# A minibinder against cytosine deaminase

Target, cytosine deaminase (possibly a single domain): MAFDDQLEIPKGYSEGGVPIGGALIHEDGRVLGRGHNMRFQKCSATLHGEISTLENAGRLNGGVYKGCTMYTTLSPCDMCTGAIIMYGIKRVVLGENATFIGGEDYLRQRGVEVVNLDNQECKDLMAKFIKERPADWNEDIGTE

Starting binder, 64 residues: SLEELFRELAREATNEDDLDAFVVRFILFLIFYDDDGDDDDAREEYERALRRVARRLRRERRRS

The two are predicted to dock like this:
């Protein structure tokens, strides 16, 4: 994959917050929003990548969500799982669930299609963050 | 440039599985670049490119 060979790893990841992002894309091709975890940038207990994405998408008619896929780089936590279910988002694509497993089973039980890409870049990024900043990670998932 | 890199990634997408993988990789990429740039112009270009990929793949789904 030429992508990795042509880029230096930017310093921003090591100086930023939790490196988890998301995008909300409608089946008709619209990109309704994107975002990333803003725990550190906004001192937020709730703005995980998925919630930040929903905030940035703004107020949408309830029917719009039903045609959407939520993309996220990491398995969604219980909070984000609830938001996905509440709005009837039909499909979730997650980058990996090796470093964290959230509400995937519950999403499936509620009729949401869940696709795990098992993406090595997502895994490597989160593993590095967890190794370097374990207290920050544990805080983000509510265990410290 | 970010535009050139995004166009390369968009060119690699040929089906729904490739689109899903492309979108997730693109989100990862933008986490890195947004931390460095924080420029509204770069963000707009990124979002425009992502919309182009989504529209292309929507057309491909209709044809299959």
């Amino acid at each position: 994959m030429a992508f990795d060979d042509q880029l230096e790893i930017p310093k921003g990841y090591s100086e930023g917050g939790v490196p988890i992002g998301g995008a909300l894309i409608h089946e008709d091709g619209r990109v309704l929003g994107r975002g990333h975890n803003m725990r550190f940038q906004k001192c937020s207990a709730t703005l995980h990548g998925e919630i930040s994405t929903l905030e940035n998408a703004g107020r949408l008619n309830g029917g719009v969500y039903k045609g959407c896929t939520m993309y996220t780089t990491l398995s969604p936590c219980d909070m984000c799982t609830g938001a996905i279910i509440m709005y009837g988002i039909k499909r979730v694509v997650l980058g990996e669930n090796a470093t964290f497993i959230g509400g995937e089973d519950y999403l499936r039980q509620r009729g949401v299609e869940v696709v795990n890409l098992d993406n090595q870049e997502c895994k490597d990024l989160m593993a590095k963050f967890i190794k370097e900043r374990p207290a920050d990670w544990n805080e983000d998932i509510g265990t410290e | 440039s970010l535009e050139e890199l995004f166009r390369e990634l968009a060119r690699e997408a040929t089906n729904e599985d490739d689109l899903d993988a492309f979108v997730v990789r693109f989100i990862l990429f933008l986490i890195f670049y947004d931390d460095d740039g924080d420029d509204d112009d770069a963000r707009e270009e990124y979002e425009r490119a992502l919309r182009r990929v989504a529209r292309r793949l929507r057309r491909e789904r209709r044809r299959s």

The binder's second helix lies across target strands carrying G21, G22, A23, I25, Y71 and V93. Around this largely nonpolar surface sit the target's loop residue L117 and its charged R34, R91 and E121. Binder helix 1 initially touches target F3, while helix 3 reaches target V31 and R34.

Nothing here is measured: structures and effects on binding are all model predictions. Each round makes substitutions in the incumbent, the best binder so far.

## Round 1: positions 9, 31 and 47

Changing L to F at position 9, I to Y at 31 and E to Q at 47 makes no clear difference in silico, so the starting design stays. Binder residue 31 leaves target P19, I20 and G21 to hydrogen-bond with R34 and the G35 backbone. Binder F9 loses target F3, and Q47 gives up the salt bridge to target R34. In the shifted pose, binder F32 covers the patch that I31 vacates, which may offset the losses.

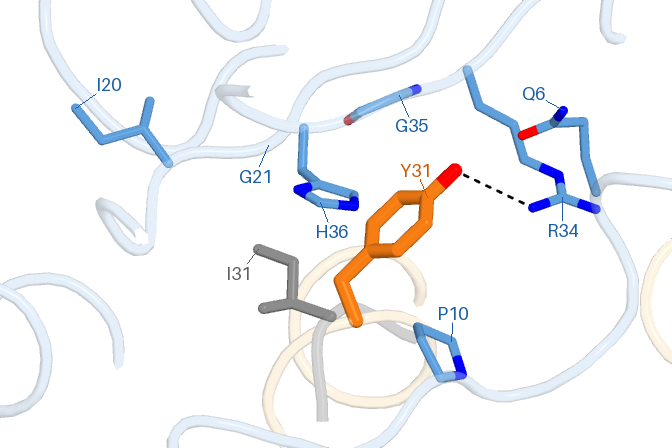
I to Y at position 31 near target I20, R34 and G35, with the old side chain gray, the new one orange and target residues blue. Throughout, dashed lines are the polar contacts of just the one model drawn; the text goes by what most predictions agree on, which may be fewer bonds.

## Round 2: positions 17, 21, 32 and 39

Together, D to R at position 17, A to E at 21, F to K at 32 and D to G at 39 are expected to help, and this design becomes the incumbent. On helix 2, R17 and E21 both lean against target L117, hydrogen-bonding to its backbone and to target N119, respectively. The pose shifts, and binder K32 lacks the phenylalanine's contacts with target P10, Y13 and L125. Binder loop residue 39 stays free. The new hold around L117 plausibly contributes, though no substitution is tested alone.

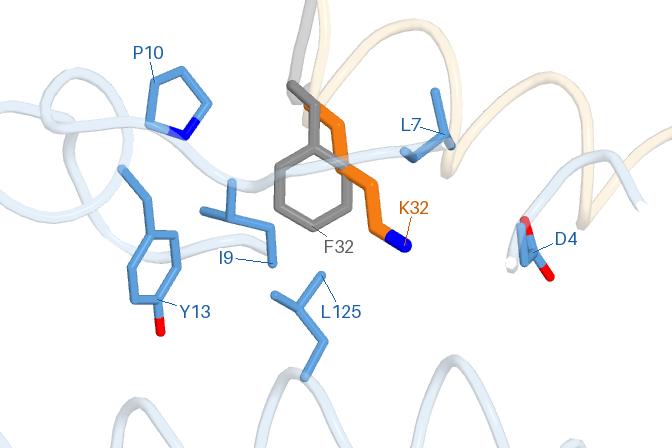
F to K at position 32, with target P10, Y13 and L125.

## Round 3: positions 20, 21, 28 and 54

With D to M at position 20, E to M at 21, L to N at 28 and A to N at 54, the design is less likely to bind, by the model, and is dropped. It cannot be placed reliably on the target, so only the old contacts offer clues. Binder D20 bonds with target Y71 and R91, E21 with target N119, and L28 rests against target E121 and C122. Disturbing any of these could be responsible.

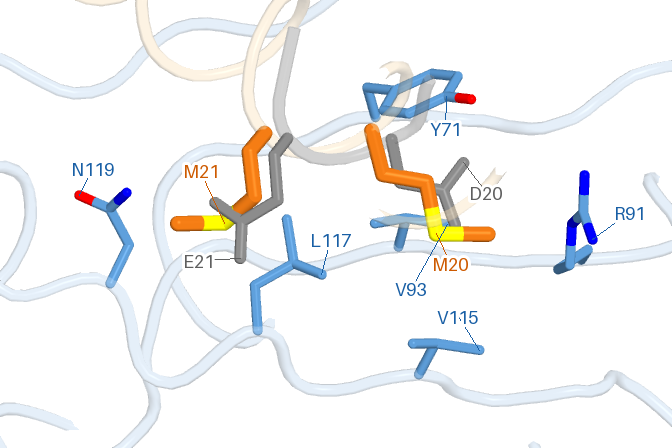
D to M at position 20 and E to M at 21, with target Y71, R91 and L117.

## Round 4: positions 5 and 57

The pair L to E at position 5 and L to V at 57 outperforms the incumbent in silico and is carried forward. Neither position, in helices 1 and 3 respectively, holds a steady contact before or after. Elsewhere, binder F26 gains target R34 and I31 gains target Y13, while binder V23 and L28 lose target I25 and T73. These exchanges do not readily explain the gain.

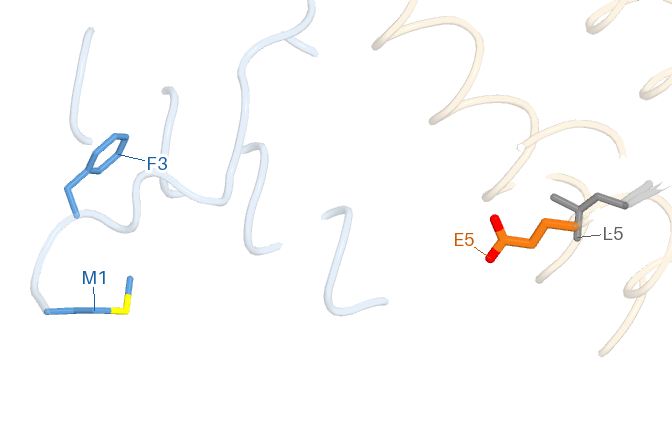
L to E at position 5, with target M1 and F3.

## Round 5: positions 27, 50 and 58

Substituting I to T at position 27, L to N at 50 and R to E at 58 is expected to hurt, and the incumbent stands. The smaller binder T27 still meets target G21, G22 and T73 but no longer reaches A23 or Y71. On helix 3, N50 only grazes target I25 and V31, and E58 loses the hydrogen bonds to the backbone of target E27 and D28. Poorer nonpolar coverage is one likely cost.

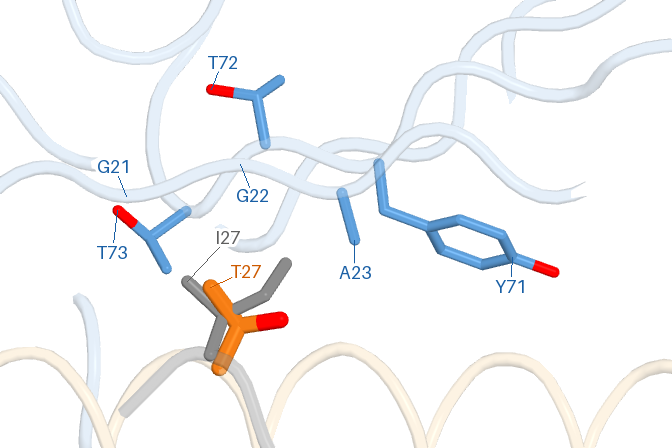
I to T at position 27, with target G21, G22, A23, Y71 and T73.

## Round 6: positions 17 and 21

R to E at position 17 with E to I at 21 leaves predicted binding about level, and neither is kept. Binder E17 loses hold of target L117, including the backbone hydrogen bond, while binder I21 remains against that leucine. Either the arginine is dispensable or a nonpolar neighbor for L117 compensates.

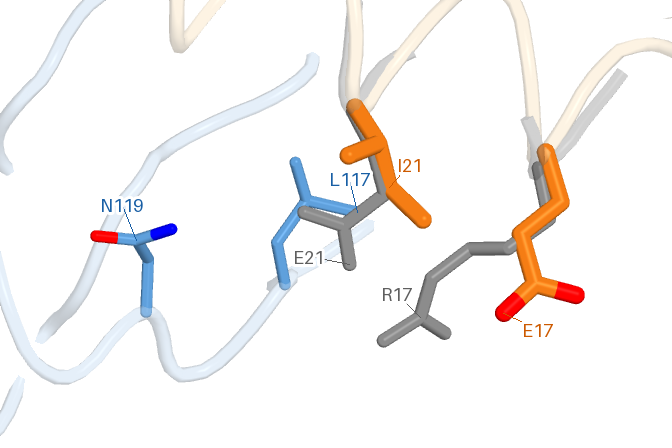
R to E at position 17 and E to I at 21, with target L117 and N119.

## Round 7: positions 28, 34 and 35

A variant with L to R at position 28 and D to K at both 34 and 35 underperforms in silico and is set aside. Contacts say little here: binder R28 meets target E121 and C122 as leucine does, while in the binder's loop K34 just brushes target P10 and K35 stays free. The added positive charge may be unwelcome near target R34, or position 28 may prefer a nonpolar side chain.

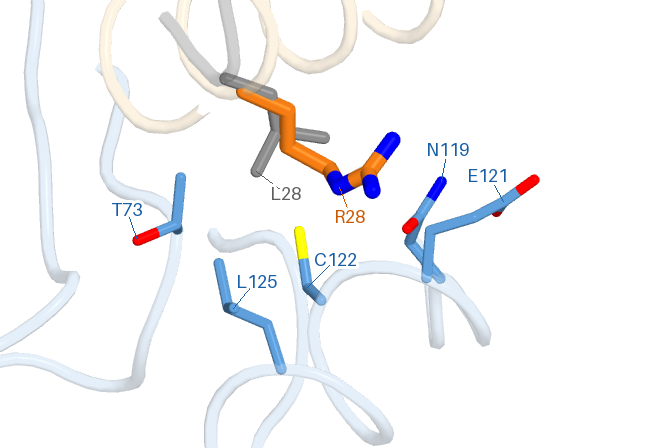
L to R at position 28, with target E121, C122 and L125.

## Round 8: positions 21, 30, 31 and 50

The model sees little net change from E to T at position 21, L to W at 30, I to V at 31 and L to V at 50, so the incumbent remains. The larger binder W30 extends from target R34 to G35 and H36, whereas binder V31 retains only target P19. Binder T21 nearly lets go of target L117, and V50 preserves the leucine's contacts. Gains and losses may cancel.

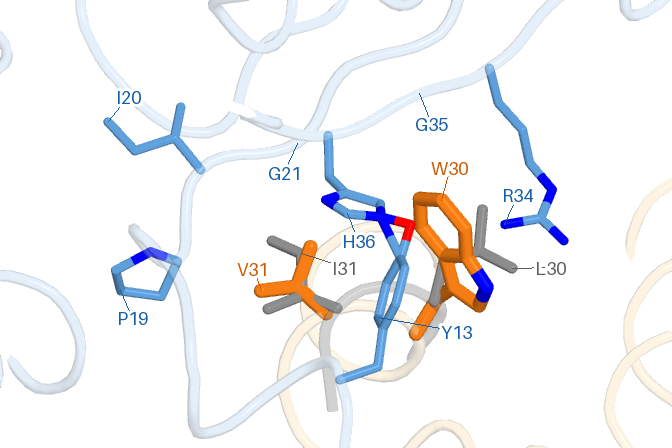
L to W at position 30 and I to V at 31, with target P19, R34 and H36.

## Round 9: positions 27, 28 and 43

I to R at position 27, L to A at 28 and R to Q at 43 make binding less likely, by the model, and are discarded. The pose shifts. Binder R27 abandons the strand surface around target G22 and Y71, bonding to the target's G35 backbone but bringing its charge close to R34. Binder A28 and Q43 make only glancing contact. As in round 5, a polar residue seems a poor replacement for I27.

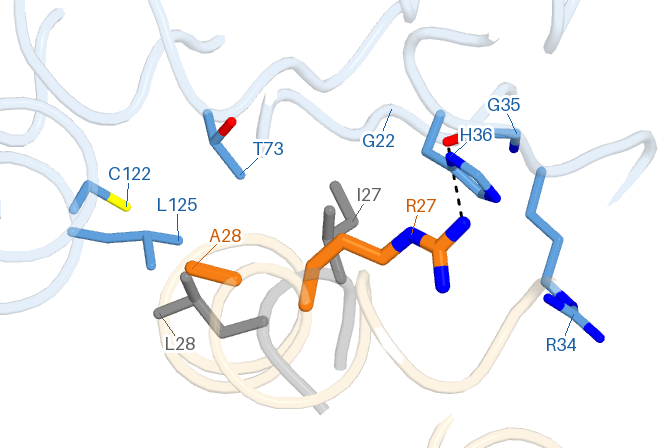
I to R at position 27 and L to A at 28, with target R34, G35 and C122.

## Round 10: positions 26, 30 and 43

Combining F to Y at position 26, L to M at 30 and R to V at 43 is predicted to be roughly neutral, and the incumbent holds. All three binder positions still touch target R34, and M30 also reaches target G35. Valine removes a positive charge beside R34 without evident benefit, suggesting that this repulsion is minor.

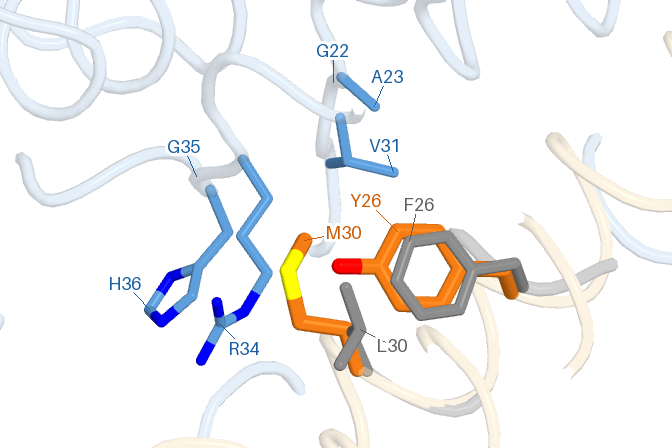
F to Y at position 26 and L to M at 30, with target R34 and G35.

## Round 11: positions 2, 21 and 26

With L to P at position 2, E to D at 21 and F to Y at 26, the design is more likely to bind, by the model, and takes over as incumbent. The contacts do not account for this. Binder P2 has no steady partner, the shorter D21 only skims target L117, and Y26 only skims target V31 and R34, although binder V23 regains target I25. Y26 also appears in the neutral round 10, so it cannot simply be credited.

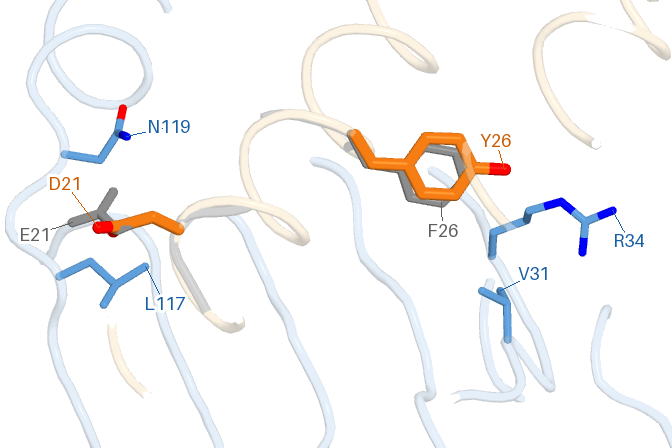
E to D at position 21 and F to Y at 26, with target V31, R34 and L117.

## Round 12: positions 16, 21 and 35

E to Y at position 16, D to M at 21 and D to Y at 35 are expected to hurt and are not retained. Binder Y16 forfeits a salt bridge to target R91. In return, binder M21 settles against target L117, but Y35 in the loop scarcely reaches target H36. The lost charge pair may outweigh the added nonpolar contact.

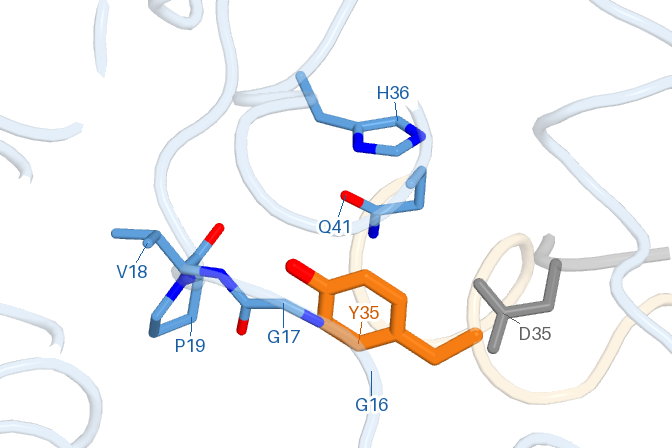
D to Y at position 35 near target P19 and H36, with the old binder laid onto the new pose.

## Round 13: positions 20, 36 and 50

Changing D to Q at position 20, D to S at 36 and L to I at 50 gives a design that outperforms the incumbent in silico and replaces it. Binder Q20 still lies against target Y71, V93 and L117, but without the hydrogen bond to Y71 or the salt bridge to R91. Those bonds therefore look dispensable, perhaps because binder E16 still pairs with R91. Binder residue 50 moves from target I25 and G29 to V31, and binder S36 has no steady partner. Which substitution helps is unresolved.

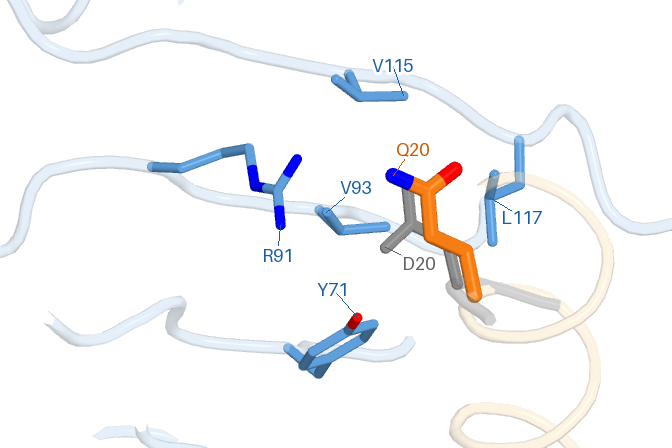
D to Q at position 20, with target Y71, R91, V93 and L117.

## Round 14: positions 17, 30, 47 and 58

R to L at position 17, L to Y at 30, E to W at 47 and R to Y at 58 make the design far less likely to bind, by the model, so the incumbent stays. The aromatics add contacts: binder Y30 with target G35 and H36, W47 with target A23 and G33, and Y58 with target R91. However, the salt bridge to target R34 and the backbone hydrogen bonds to target L117 and E27 disappear, and the pose shifts. Extra bulk apparently cannot replace these polar anchors.

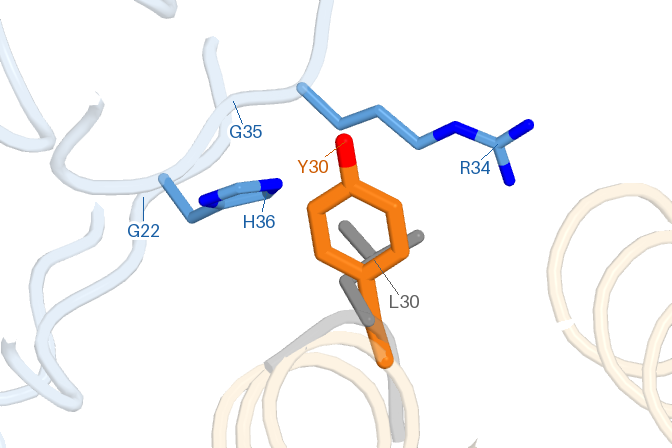
L to Y at position 30, with target R34, G35 and H36.

## Round 15: positions 14, 24 and 51

Predicted binding hardly moves with T to R at position 14, V to I at 24 and R to I at 51, and none is adopted. Binder loop residue 14 stays free, and I24 meets target L117 as valine does. Binder I51 keeps contact with target G29 and R30 while removing a like charge beside R30, another repulsion that seems to cost little.

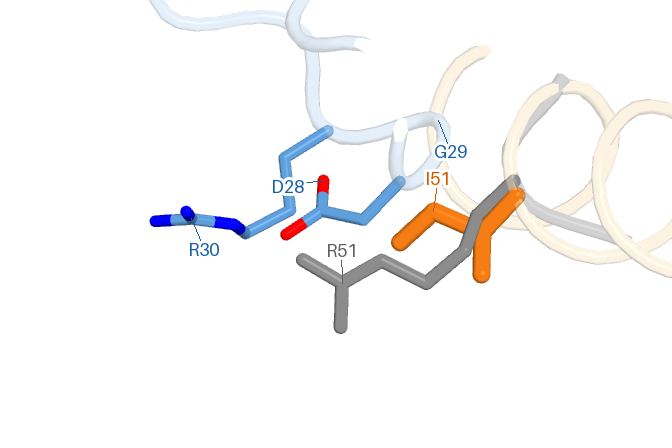
R to I at position 51, with target D28, G29 and R30.

## Round 16: positions 16, 32 and 34

The combination of E to W at position 16, K to N at 32 and D to Q at 34 underperforms in silico and is dropped. In the incumbent, binder E16 and K32 form salt bridges with target R91 and E121 from opposite ends of helix 2. Both vanish, and binder Q34 offers only a faint touch on target H36. This echoes round 12, where an aromatic at position 16 also accompanies a decline.

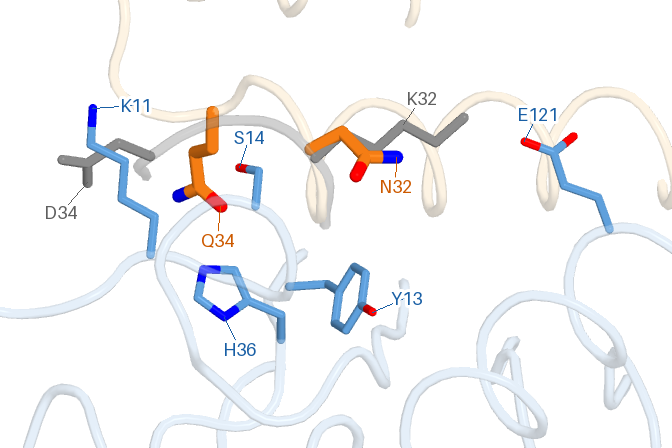
K to N at position 32 and D to Q at 34, with target H36 and E121.

## Round 17: positions 24 and 54

V to I at position 24 and A to V at 54 are expected neither to help nor to hurt, leaving the incumbent in place. Binder I24 again rests on target L117, and V54 makes fuller contact with target G29. Slightly larger nonpolar side chains appear tolerated at both positions, without clear reward.

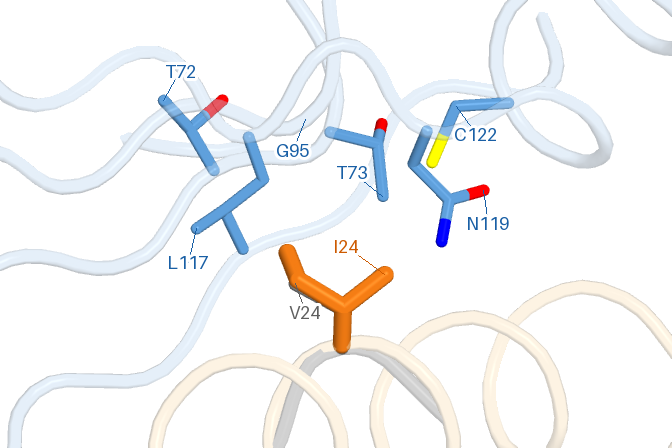
V to I at position 24, with target T73, L117 and C122.

## The resulting design

The best design overall comes from round 13 and also carries the substitutions of rounds 2, 4 and 11, with D superseding E at position 21. It far outperforms the starting binder in silico, and its interface is predicted with confidence.

Final binder: SPEEEFRELAREATNERDLQDFVVRYILFLIKYDDSGDGDDAREEYERAIRRVARRVRRERRRS

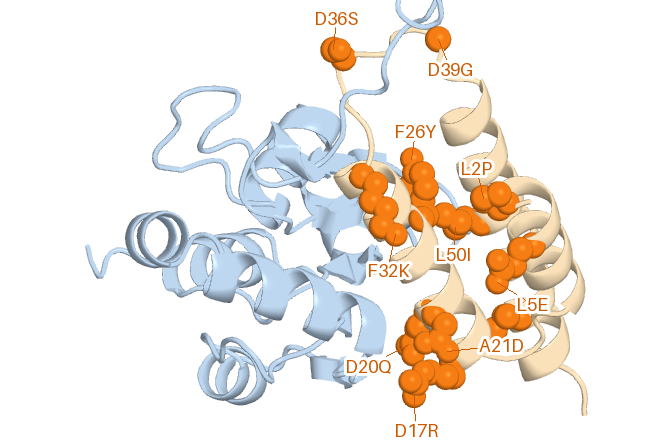
The final complex, with the target pale blue, the binder pale orange and side chains that differ from the start as orange spheres.

## What this target wants from a binder

The predictions favor a nonpolar face on helix 2. Binder I27 covers target G21, G22, A23, Y71 and T73, where the glycines leave room for a branched hydrophobic side chain. Around it, binder V23, V24, L28 and I31 meet target I25, L117, C122 and P19, respectively, and I50 on helix 3 covers target V31. Binder position 20 can be a neutral glutamine.

They also favor polar anchors around that face: acidic binder E16 and E47 opposite target R91 and R34, basic K32 opposite target E121, and arginines at 17 and 58 to bond with target backbone, although R17 can be lost without a net penalty.

Because substitutions come in groups, the warnings are inferences. The predictions argue against polar residues at binder position 27, polar or very small ones at 28, and aromatics in place of the polar anchors. Adding bulk at position 30 or removing the positive charges at 43 and 51 brings no evident gain.